Researcher: The target is a nuclear transport factor 2 family protein from Methanocorpusculaceae: MMKPPVQSEEEISKTLLSLLDAYETADIVGIQRYMSRDVDIHVHELNLRGCAAFFKIYHPEKITLSDFSVKTLGDVGWGYGTITRKNSVMHFSTVFKKKRNHEWKMVHLHLSDACL

The starting antibody Fv, numbered sequentially along each chain, is: VH: EVQLQESGPSLVKPSQTLSLTCSVTGDSITTRRWSWIRKFPGNKLEYMGYINPAEITYYHPSLKSRISITRDTSKNQYYLQLNSVTTEDTATYYCARGLLDYWGQGTSVTVSS VL: DIVLTQSPATLSVTPGDSVSLSCRASQSIYNHLHWYQQKSHESPRLLIKYASELESGIPSRFSGSGSGTDFTLSINSVETEDFGMYFCQQTLQLPYTFGGGTKLEIK

Here is the predicted structure of the unmutated complex.
């Protein structure tokens, strides 16, 4: 029997979905709403420190979320899942932090290739 | 191939509610932003709003008291509801995907007594 | 709201001519400018996204240029199927807005 999702877990899931939508549509204000100015992003050999570094290499594309599991403790949420980009399936782990305005922002993302 | 098709009445009386359906095939409505746009007589286009994958909506400020955008994932459809219409709401209404890369055919709506 | 001003309102040309359509924004929109074609009794069709990226399936005679506030859609050697309305749209900030359009018609 499955437990209903905790409200914080649902909020983070909606935040991630909204971030991916903003990413696909080049909604820069939306990306900044759901991603911390000080976000750390790790993809292969790239280590991007801060939202400004991310925007230097950013190009909009469709990213499909296959699954996402998240847990929360206080103001912190952490999770993992799978995304599909044009030609690849990637695993990710992520950390979100609830800010003083009670909105969640991504503060950490690690992407790695899925082995087939 | 992604296809969008608007459906609904072509004639609505003033003060009534305009309700339109966008039926989507070839893509899931849960993974993208879906929009409503209208084109007035005289070729003026207005972006009305969207619904995103998390069911968060945006509405044009001039419409926000009268507009609602919703979806039904089991039917792969999303909807426009515009309350208290006037003759100034006469337009061709379009549904569109994401960055507006796919548009429906459009449906002509006249608001008249 | 960001205002987009298209000029000219009407452009009359002979097939084979090369043309440029202008779109000017009331403030910088960087490259968040898109171009659409709409023929009579049809829905709009996306031609160019992000100022200069040609949409898949659009003929290479179409190209876009510009950034900031001044943008141009160019058609090299207009064909008979190109006549119709052309609209620009900005997506930098909500509400997204469209230009008033340029009608491309046969001379």
């Amino acid at each position: 029997m499955m437990k209903p999702p905790v409200q914080s877990e649902e909020e983070i899931s909606k935040t991630l979905l909204s971030l991916l939508d903003a990413y696909e549509t080049a909604d820069i204000v939306g990306i900044q709403r759901y991603m911390s100015r000080d976000v750390d992003i790790h993809v292969h050999e790239l280590n991007l420190r801060g939202c400004a570094a991310f925007f230097k290499i950013y190009h909009p594309e469709k990213i499909t979320l296959s699954d996402f599991s998240v847990k929360t403790l206080g103001d912190v949420g952490w999770g993992y899942g799978t995304i599909t980009r044009k030609n690849s399936v990637m695993h990710f782990s992520t950390v979100f932090k609830k800010k003083r305005n009670h909105e969640w922002k991504m503060v950490h993302l690690h992407l790695s290739d899925a082995c087939l | 191939e992604v296809q969008l098709q608007e459906s609904g009445p072509s004639l609505v009386k003033p003060s009534q509610t305009l309700s339109l359906t966008c039926s989507v095939t070839g893509d899931s409505i849960t993974t993208r932003r879906w929009s409503w746009i209208r084109k007035f007589p005289g070729n003026k286009l207005e972006y009305m709003g969207y619904i995103n994958p998390a069911e968060i909506t945006y509405y044009h400020p001039s419409l926000k008291s009268r507009i609602s955008i919703t979806r039904d994932t089991s039917k792969n459809q999303y909807y426009l509801q515009l309350n208290s219409v006037t003759t100034e709401d006469t337009a061709t209404y379009y549904c569109a995907r994401g960055l507006l890369d796919y548009w429906g055919q459009g449906t002509s709506v006249t608001v008249s007594s | 709201d960001i205002v987009l001003t298209q000029s000219p309102a009407t452009l009359s040309v002979t097939p084979g001519d090369s043309v440029s359509l202008s779109c000017r924004a009331s403030q910088s929109i960087y490259n968040h400018l898109h171009w659409y074609q709409q023929k009579s009794h049809e829905s709009p069709r996306l031609l160019i996204k992000y100022a200069s990226e040609l949409e898949s399936g659009i003929p290479s005679r179409f190209s876009g240029s510009g950034s900031g506030t001044d943008f141009t859609l160019s058609i090299n050697s207009v064909e008979t199927e190109d006549f119709g309305m052309y609209f620009c749209q900005q997506t930098l900030q909500l509400p997204y807005t469209f230009g008033g359009g340029t009608k491309l018609e046969i001379k």

Modeller: All structures and outcomes here are computed predictions about the interface, not measurements.

Researcher: What does VL Tyr50 to Gln do?

Modeller: It scores above the start and is kept. In CDR-L2, tyrosine rests against target Ala26 and Pro60, while glutamine keeps only Pro60. The pose shifts, bringing VH Leu99 against target Ala26 and letting VL Thr91 hydrogen-bond to that alanine's backbone. Removing the ring may make room for these neighbours.

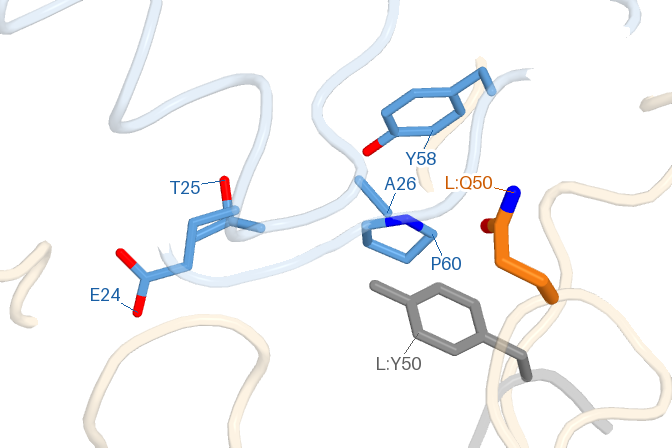
VL Tyr50 to Gln, with the old side chain gray, the new one orange and target residues, including Ala26 and Pro60, blue. Here and below, any dashes link polar atoms that lie close in one sampled model; the discussion ignores those that don't recur across predictions.

Researcher: What about VH Asn52 to His, VH Pro53 to Ile and VL Tyr96 to Val together?

Modeller: That design ranks far lower than the best design so far. The original residues contact target Ser18, Asp21 and Asp27, respectively. No reliable pose emerges afterwards, and the blame cannot be assigned to one substitution.

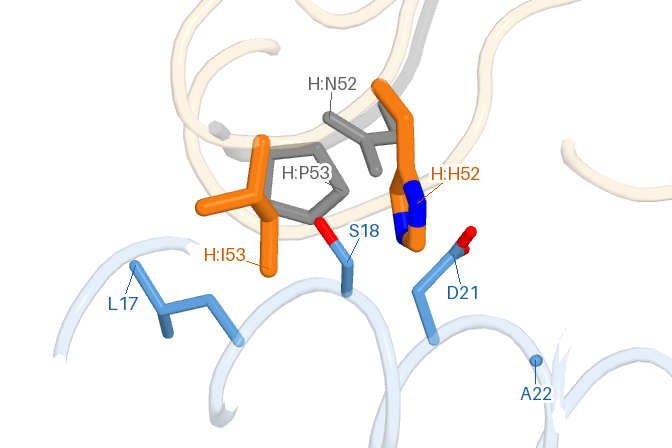
VH Asn52 to His and Pro53 to Ile, laid onto the earlier pose near target Ser18 and Asp21.

Researcher: And VH Pro53 to Arg alone?

Modeller: It is predicted to bind more tightly and carries forward. Proline in CDR-H2 only leans on target Asp21. Arginine lies along target Leu17, Leu20 and Asp21, forms salt bridges with Asp21 and Glu24, and hydrogen-bonds to the Ile63 backbone. Its long stem and positive tip appear to suit a helix where leucines sit beside acids.

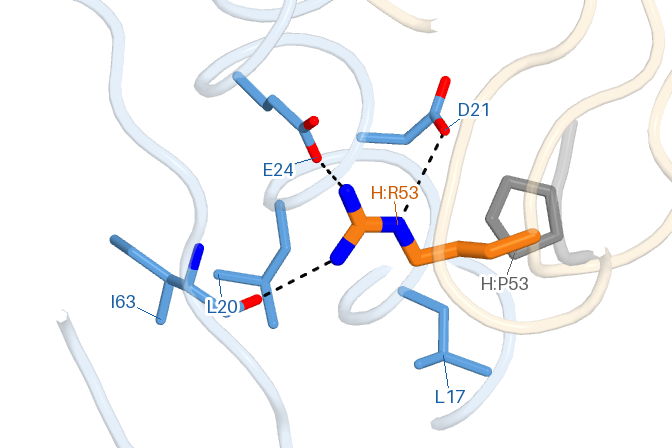
VH Pro53 to Arg among target Leu17, Leu20, Asp21, Glu24 and Ile63.

Researcher: What if we now revert VL Gln50 to Tyr?

Modeller: The design scores far below the best so far. Tyrosine regains target Ala26, but VH Leu99 loses target Ala26 and Pro60, and VL Thr91 loses its hydrogen bond to the Ala26 backbone. This supports the idea that the ring displaces more useful contacts.

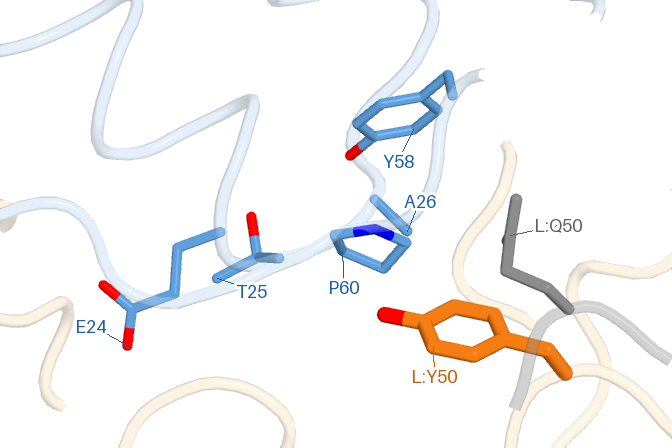
VL Gln50 to Tyr beside target Ala26 and Pro60.

Researcher: How does VL Gln93 to Trp fare?

Modeller: It ranks much lower. Either side chain only grazes target Val29 from CDR-L3, but VL Thr91 loses a hydrogen bond between its backbone and that of target Ile28. The bulky indole may disturb the loop while adding no packing.

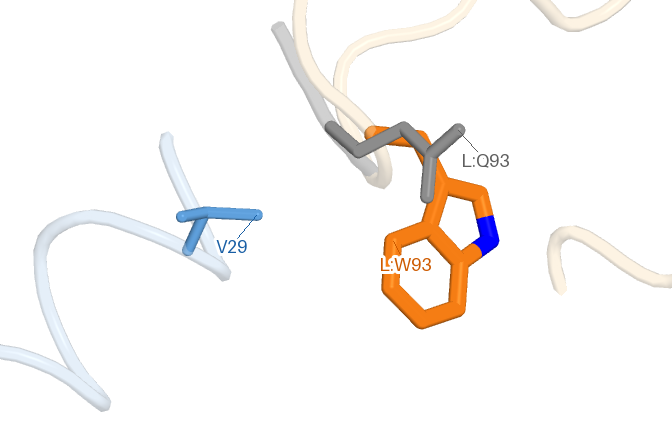
VL Gln93 to Trp near target Val29.

Researcher: And VH Arg53 to Asn?

Modeller: It is predicted to bind far more weakly. Asparagine touches target Leu17 and hydrogen-bonds to its backbone, but is short and neutral. Losing the salt bridges to target Asp21 and Glu24, and the reach to Ile63, probably explains the drop.

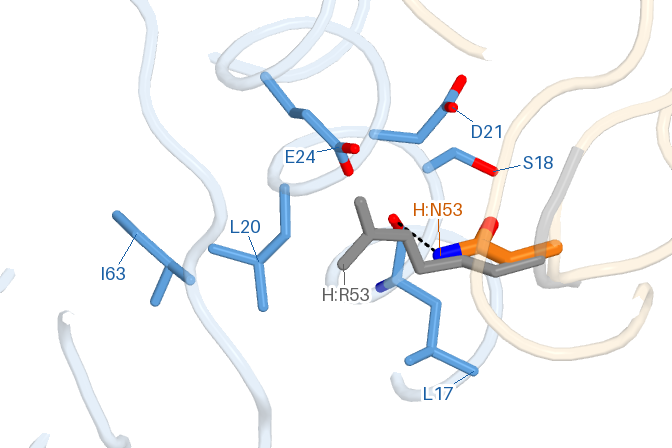
VH Arg53 to Asn near target Leu17, Asp21, Glu24 and Ile63.

Researcher: What happens with VH Gly98 to Val?

Modeller: It scores far below the best design so far. This CDR-H3 glycine sits just at the edge of target Glu24 and Thr25, and the valine design cannot be placed with confidence. There may be no room for a branched side chain, or the loop may need glycine's flexibility.

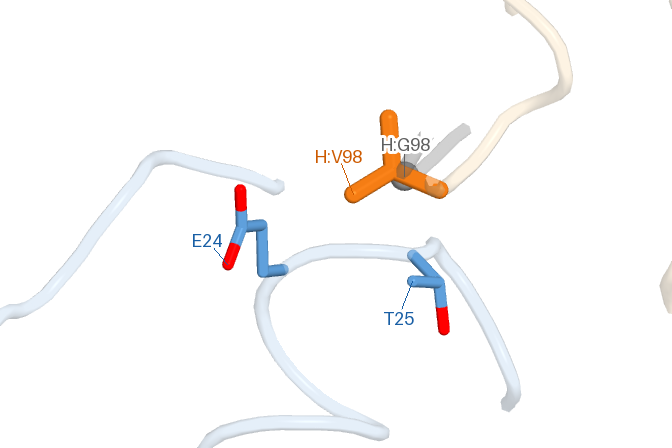
VH Gly98 to Val with target Glu24 and Thr25.

Researcher: And VL Leu92 to Val?

Modeller: It ranks about the same, so leucine stays. Leucine in CDR-L3 rests on target Ile28, whereas the shorter valine only brushes Ile28 and Val29. VL Leu94 gains contact with target Val29, which may compensate.

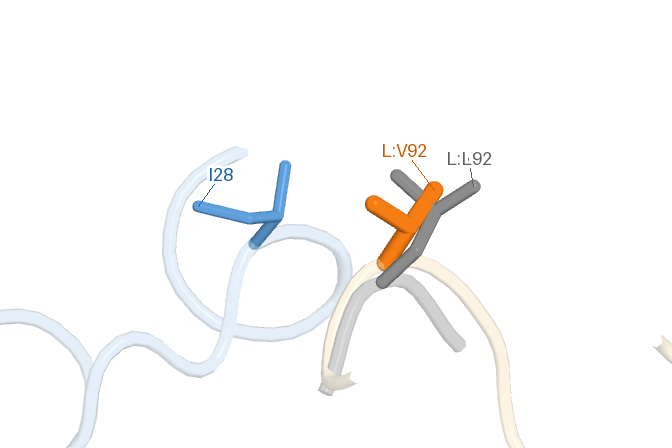
VL Leu92 to Val beside target Ile28.

Researcher: What does VH Thr31 to Gln do?

Modeller: It scores about level and is not kept. This CDR-H1 position gives up a hydrogen bond to target Lys62 and hardly engages the surface. Meanwhile VH Arg32 hydrogen-bonds to target Thr64 and VH Asp101 pairs with target Lys62, so the changes may cancel.

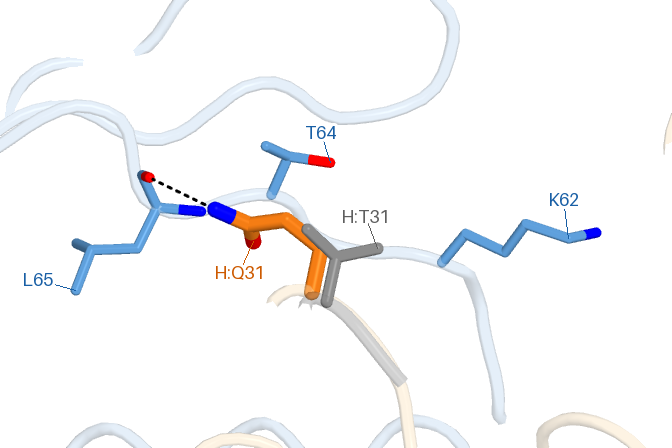
VH Thr31 to Gln near target Lys62, Thr64 and Leu65.

Researcher: How about VH Ile56 to Val, VH Leu99 to Pro and VL Gln50 to Tyr?

Modeller: Together they rank far lower. Proline gives up the CDR-H3 leucine's packing against target Thr25, Ala26 and Pro60, while VH position 56 remains peripheral. The tyrosine again covers target Ala26 and is already costly alone, so proline's share is uncertain.

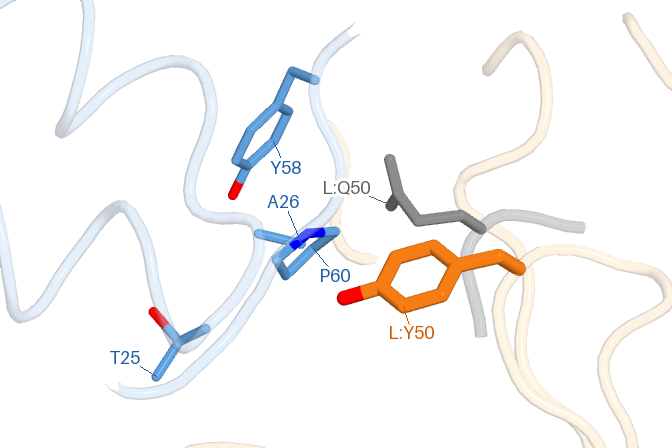
VL Gln50 to Tyr near target Thr25, Ala26 and Pro60.

Researcher: How about VH Ile56 to Val, VL Leu94 to Lys and VL Tyr96 to Thr?

Modeller: This design ranks higher, and all three carry forward. In CDR-L3, threonine drops the tyrosine's hydrogen bond and packing with target Asp27, while lysine forms a salt bridge to that acid from a previously idle position. The CDR-H2 valine now meets target Lys14, and VH Asp101 pairs with target Lys62. A charged partner may suit target Asp27 better, but no substitution is isolated here.

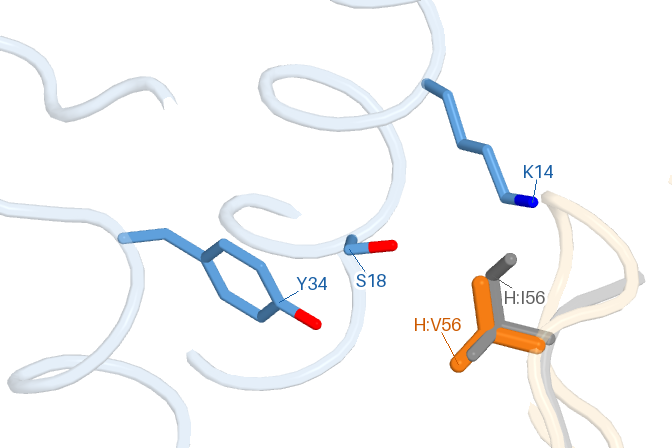
VH Ile56 to Val near target Lys14, Ser18 and Tyr34.

Researcher: What of VH Asn52 to Trp with VL Gln50 to Gly and VL Glu53 to Gln?

Modeller: The combination scores far below the best design so far. The old residues hydrogen-bond to target Ser18 and His59 and lie against Asp21 and Pro60. Tryptophan might crowd the target helix, but without a dependable pose the cause stays open.

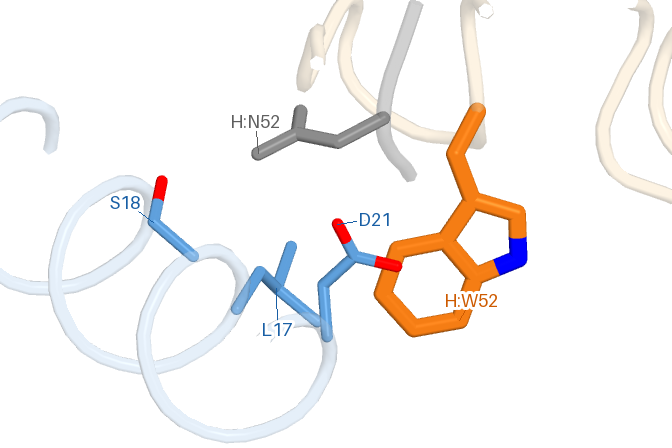
VH Asn52 to Trp with target Leu17, Ser18 and Asp21.

Researcher: And Arg33 to Lys, Arg53 to Ala and Leu99 to His, all in VH?

Modeller: That ranks far lower, with no trustworthy pose. Between them, the arginines form salt bridges to target Asp21, Glu24 and Asp27, and the leucine covers Thr25, Ala26 and Pro60. Changing all three probably removes too much of the core, even though lysine keeps a charge.

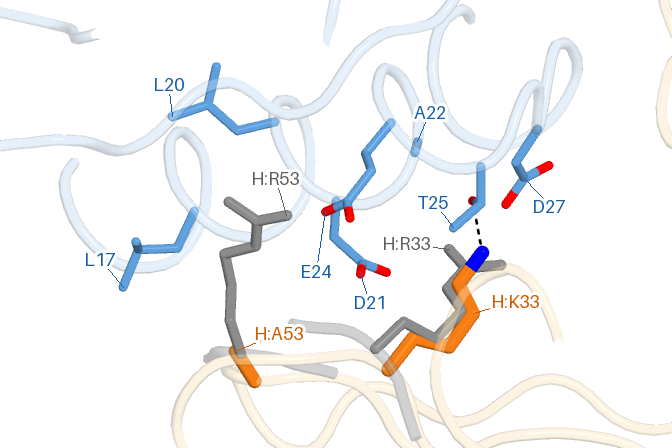
VH Arg33 to Lys and Arg53 to Ala with target Asp21, Glu24 and Asp27.

Researcher: What does VH Arg53 to Lys do?

Modeller: It is predicted to bind about as tightly, and arginine stays. Lysine keeps the salt bridge to target Glu24 and the hydrogen bond to the Ile63 backbone, but loses the leucine contacts and the Asp21 salt bridge. Set against proline and asparagine, this suggests that length and positive charge matter most.

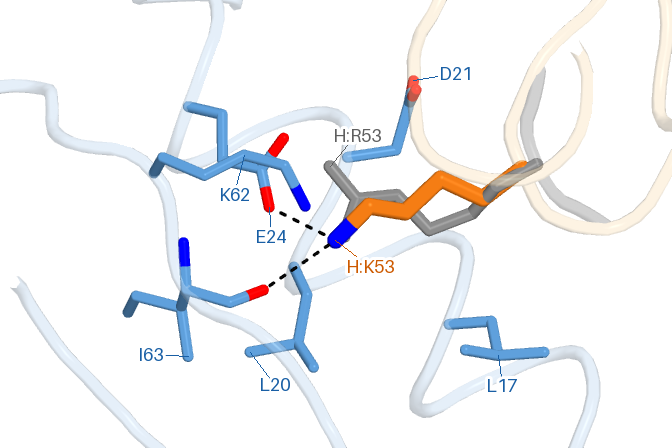
VH Arg53 to Lys near target Asp21, Glu24, Lys62 and Ile63.

Researcher: And VH Tyr50 to His?

Modeller: The ranking hardly moves, so tyrosine remains. This CDR-H2 residue only skims target Asp27 and histidine makes no lasting contact, so there seems little to lose.

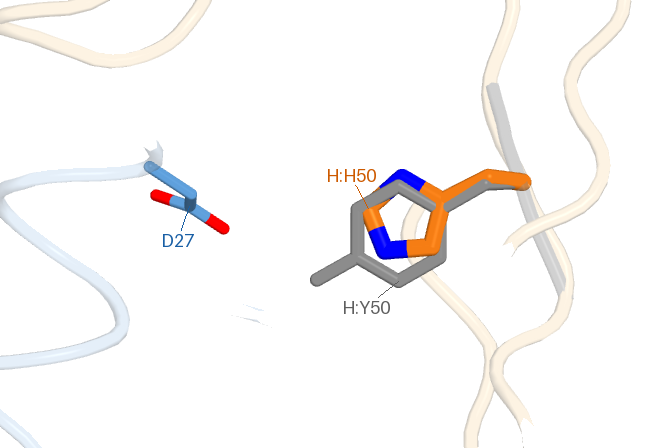
VH Tyr50 to His near target Asp27.

Researcher: What about VH Val56 to Leu, VL Glu53 to Gln and VL Leu92 to Phe?

Modeller: They score about the same and are not adopted. The new leucine loses target Lys14, glutamine trades a hydrogen bond to target His59 for packing, and phenylalanine stays on target Ile28. These positions seem to tolerate similar side chains, at least in combination.

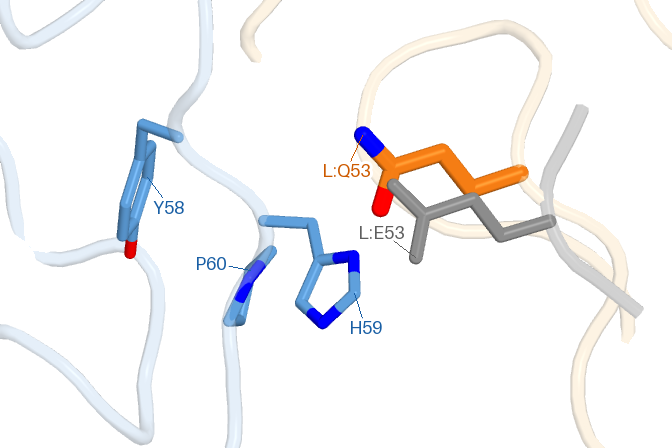
VL Glu53 to Gln beside target Tyr58, His59 and Pro60.

Researcher: How does VH Arg33 to Pro fare?

Modeller: It is predicted to bind much more weakly. From CDR-H1, arginine forms salt bridges to target Asp21 and Asp27 and hydrogen-bonds to Thr25, while its backbone bonds to Asp21. Proline retains only packing against target Asp21 and Thr25. Having neither a charge nor a backbone amide hydrogen probably makes it a poor fit.

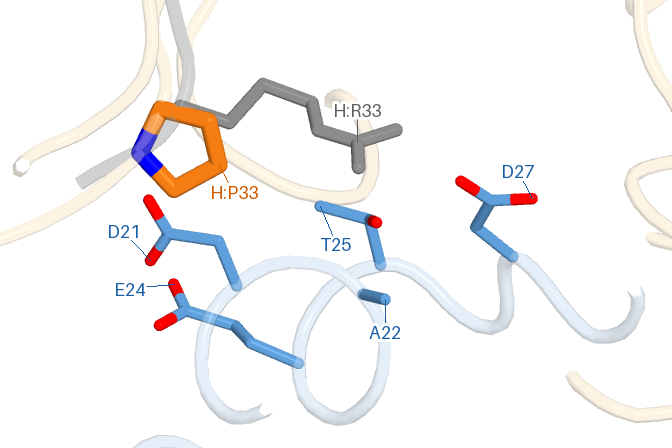
VH Arg33 to Pro near target Asp21, Thr25 and Asp27.

Researcher: And VH Asn52 to Gln?

Modeller: It ranks about level, so asparagine stays. Both amides hydrogen-bond to target Ser18 and rest against Asp21. The extra length seems tolerated, although VH Arg32 loses its salt bridge to target Glu24.

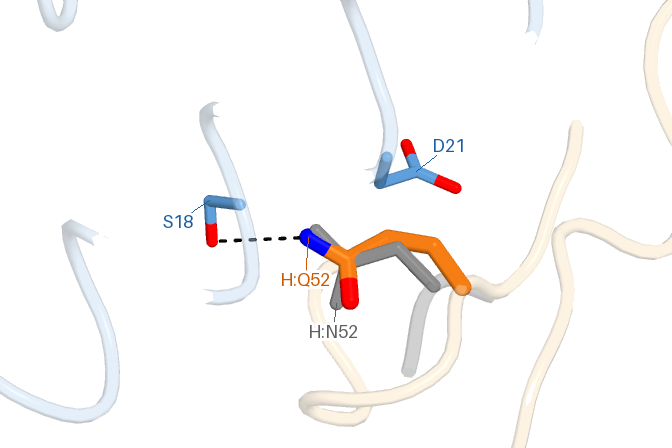
VH Asn52 to Gln beside target Ser18 and Asp21.

Researcher: Which design is best overall?

Modeller: The one combining VH Pro53 to Arg and Ile56 to Val with VL Tyr50 to Gln, Leu94 to Lys and Tyr96 to Thr. It ranks far higher than the start, and its interface is confidently predicted: VH: EVQLQESGPSLVKPSQTLSLTCSVTGDSITTRRWSWIRKFPGNKLEYMGYINRAEVTYYHPSLKSRISITRDTSKNQYYLQLNSVTTEDTATYYCARGLLDYWGQGTSVTVSS VL: DIVLTQSPATLSVTPGDSVSLSCRASQSIYNHLHWYQQKSHESPRLLIKQASELESGIPSRFSGSGSGTDFTLSINSVETEDFGMYFCQQTLQKPTTFGGGTKLEIK

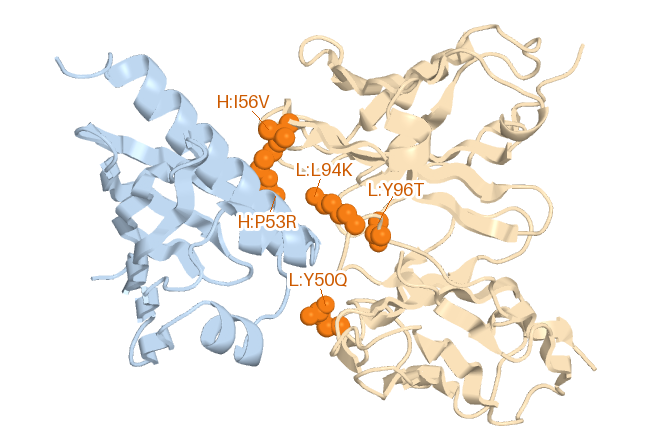
The whole complex, with the target pale blue, the binder pale orange and the substituted side chains as orange spheres.

Researcher: What does this target want from a binder?

Modeller: The predictions favor positive side chains facing target Asp21, Glu24 and Asp27: arginine at VH 33, arginine or lysine at VH 53, and perhaps lysine at VL 94, which appears only in combination. They also favor keeping VH Leu99 against target Thr25, Ala26 and Pro60, with glutamine at VL 50 apparently leaving room for it and for VL Thr91 to reach the target backbone. Around that core, an amide at VH 52 suits target Ser18, and VL 92 accepts several hydrophobic side chains near target Ile28.

They disfavor tyrosine at VL 50, tryptophan at VL 93, valine in place of VH Gly98, proline at VH 33 and short, neutral residues at VH 53. Even where a loop residue hardly meets the target, added bulk can carry a large predicted cost.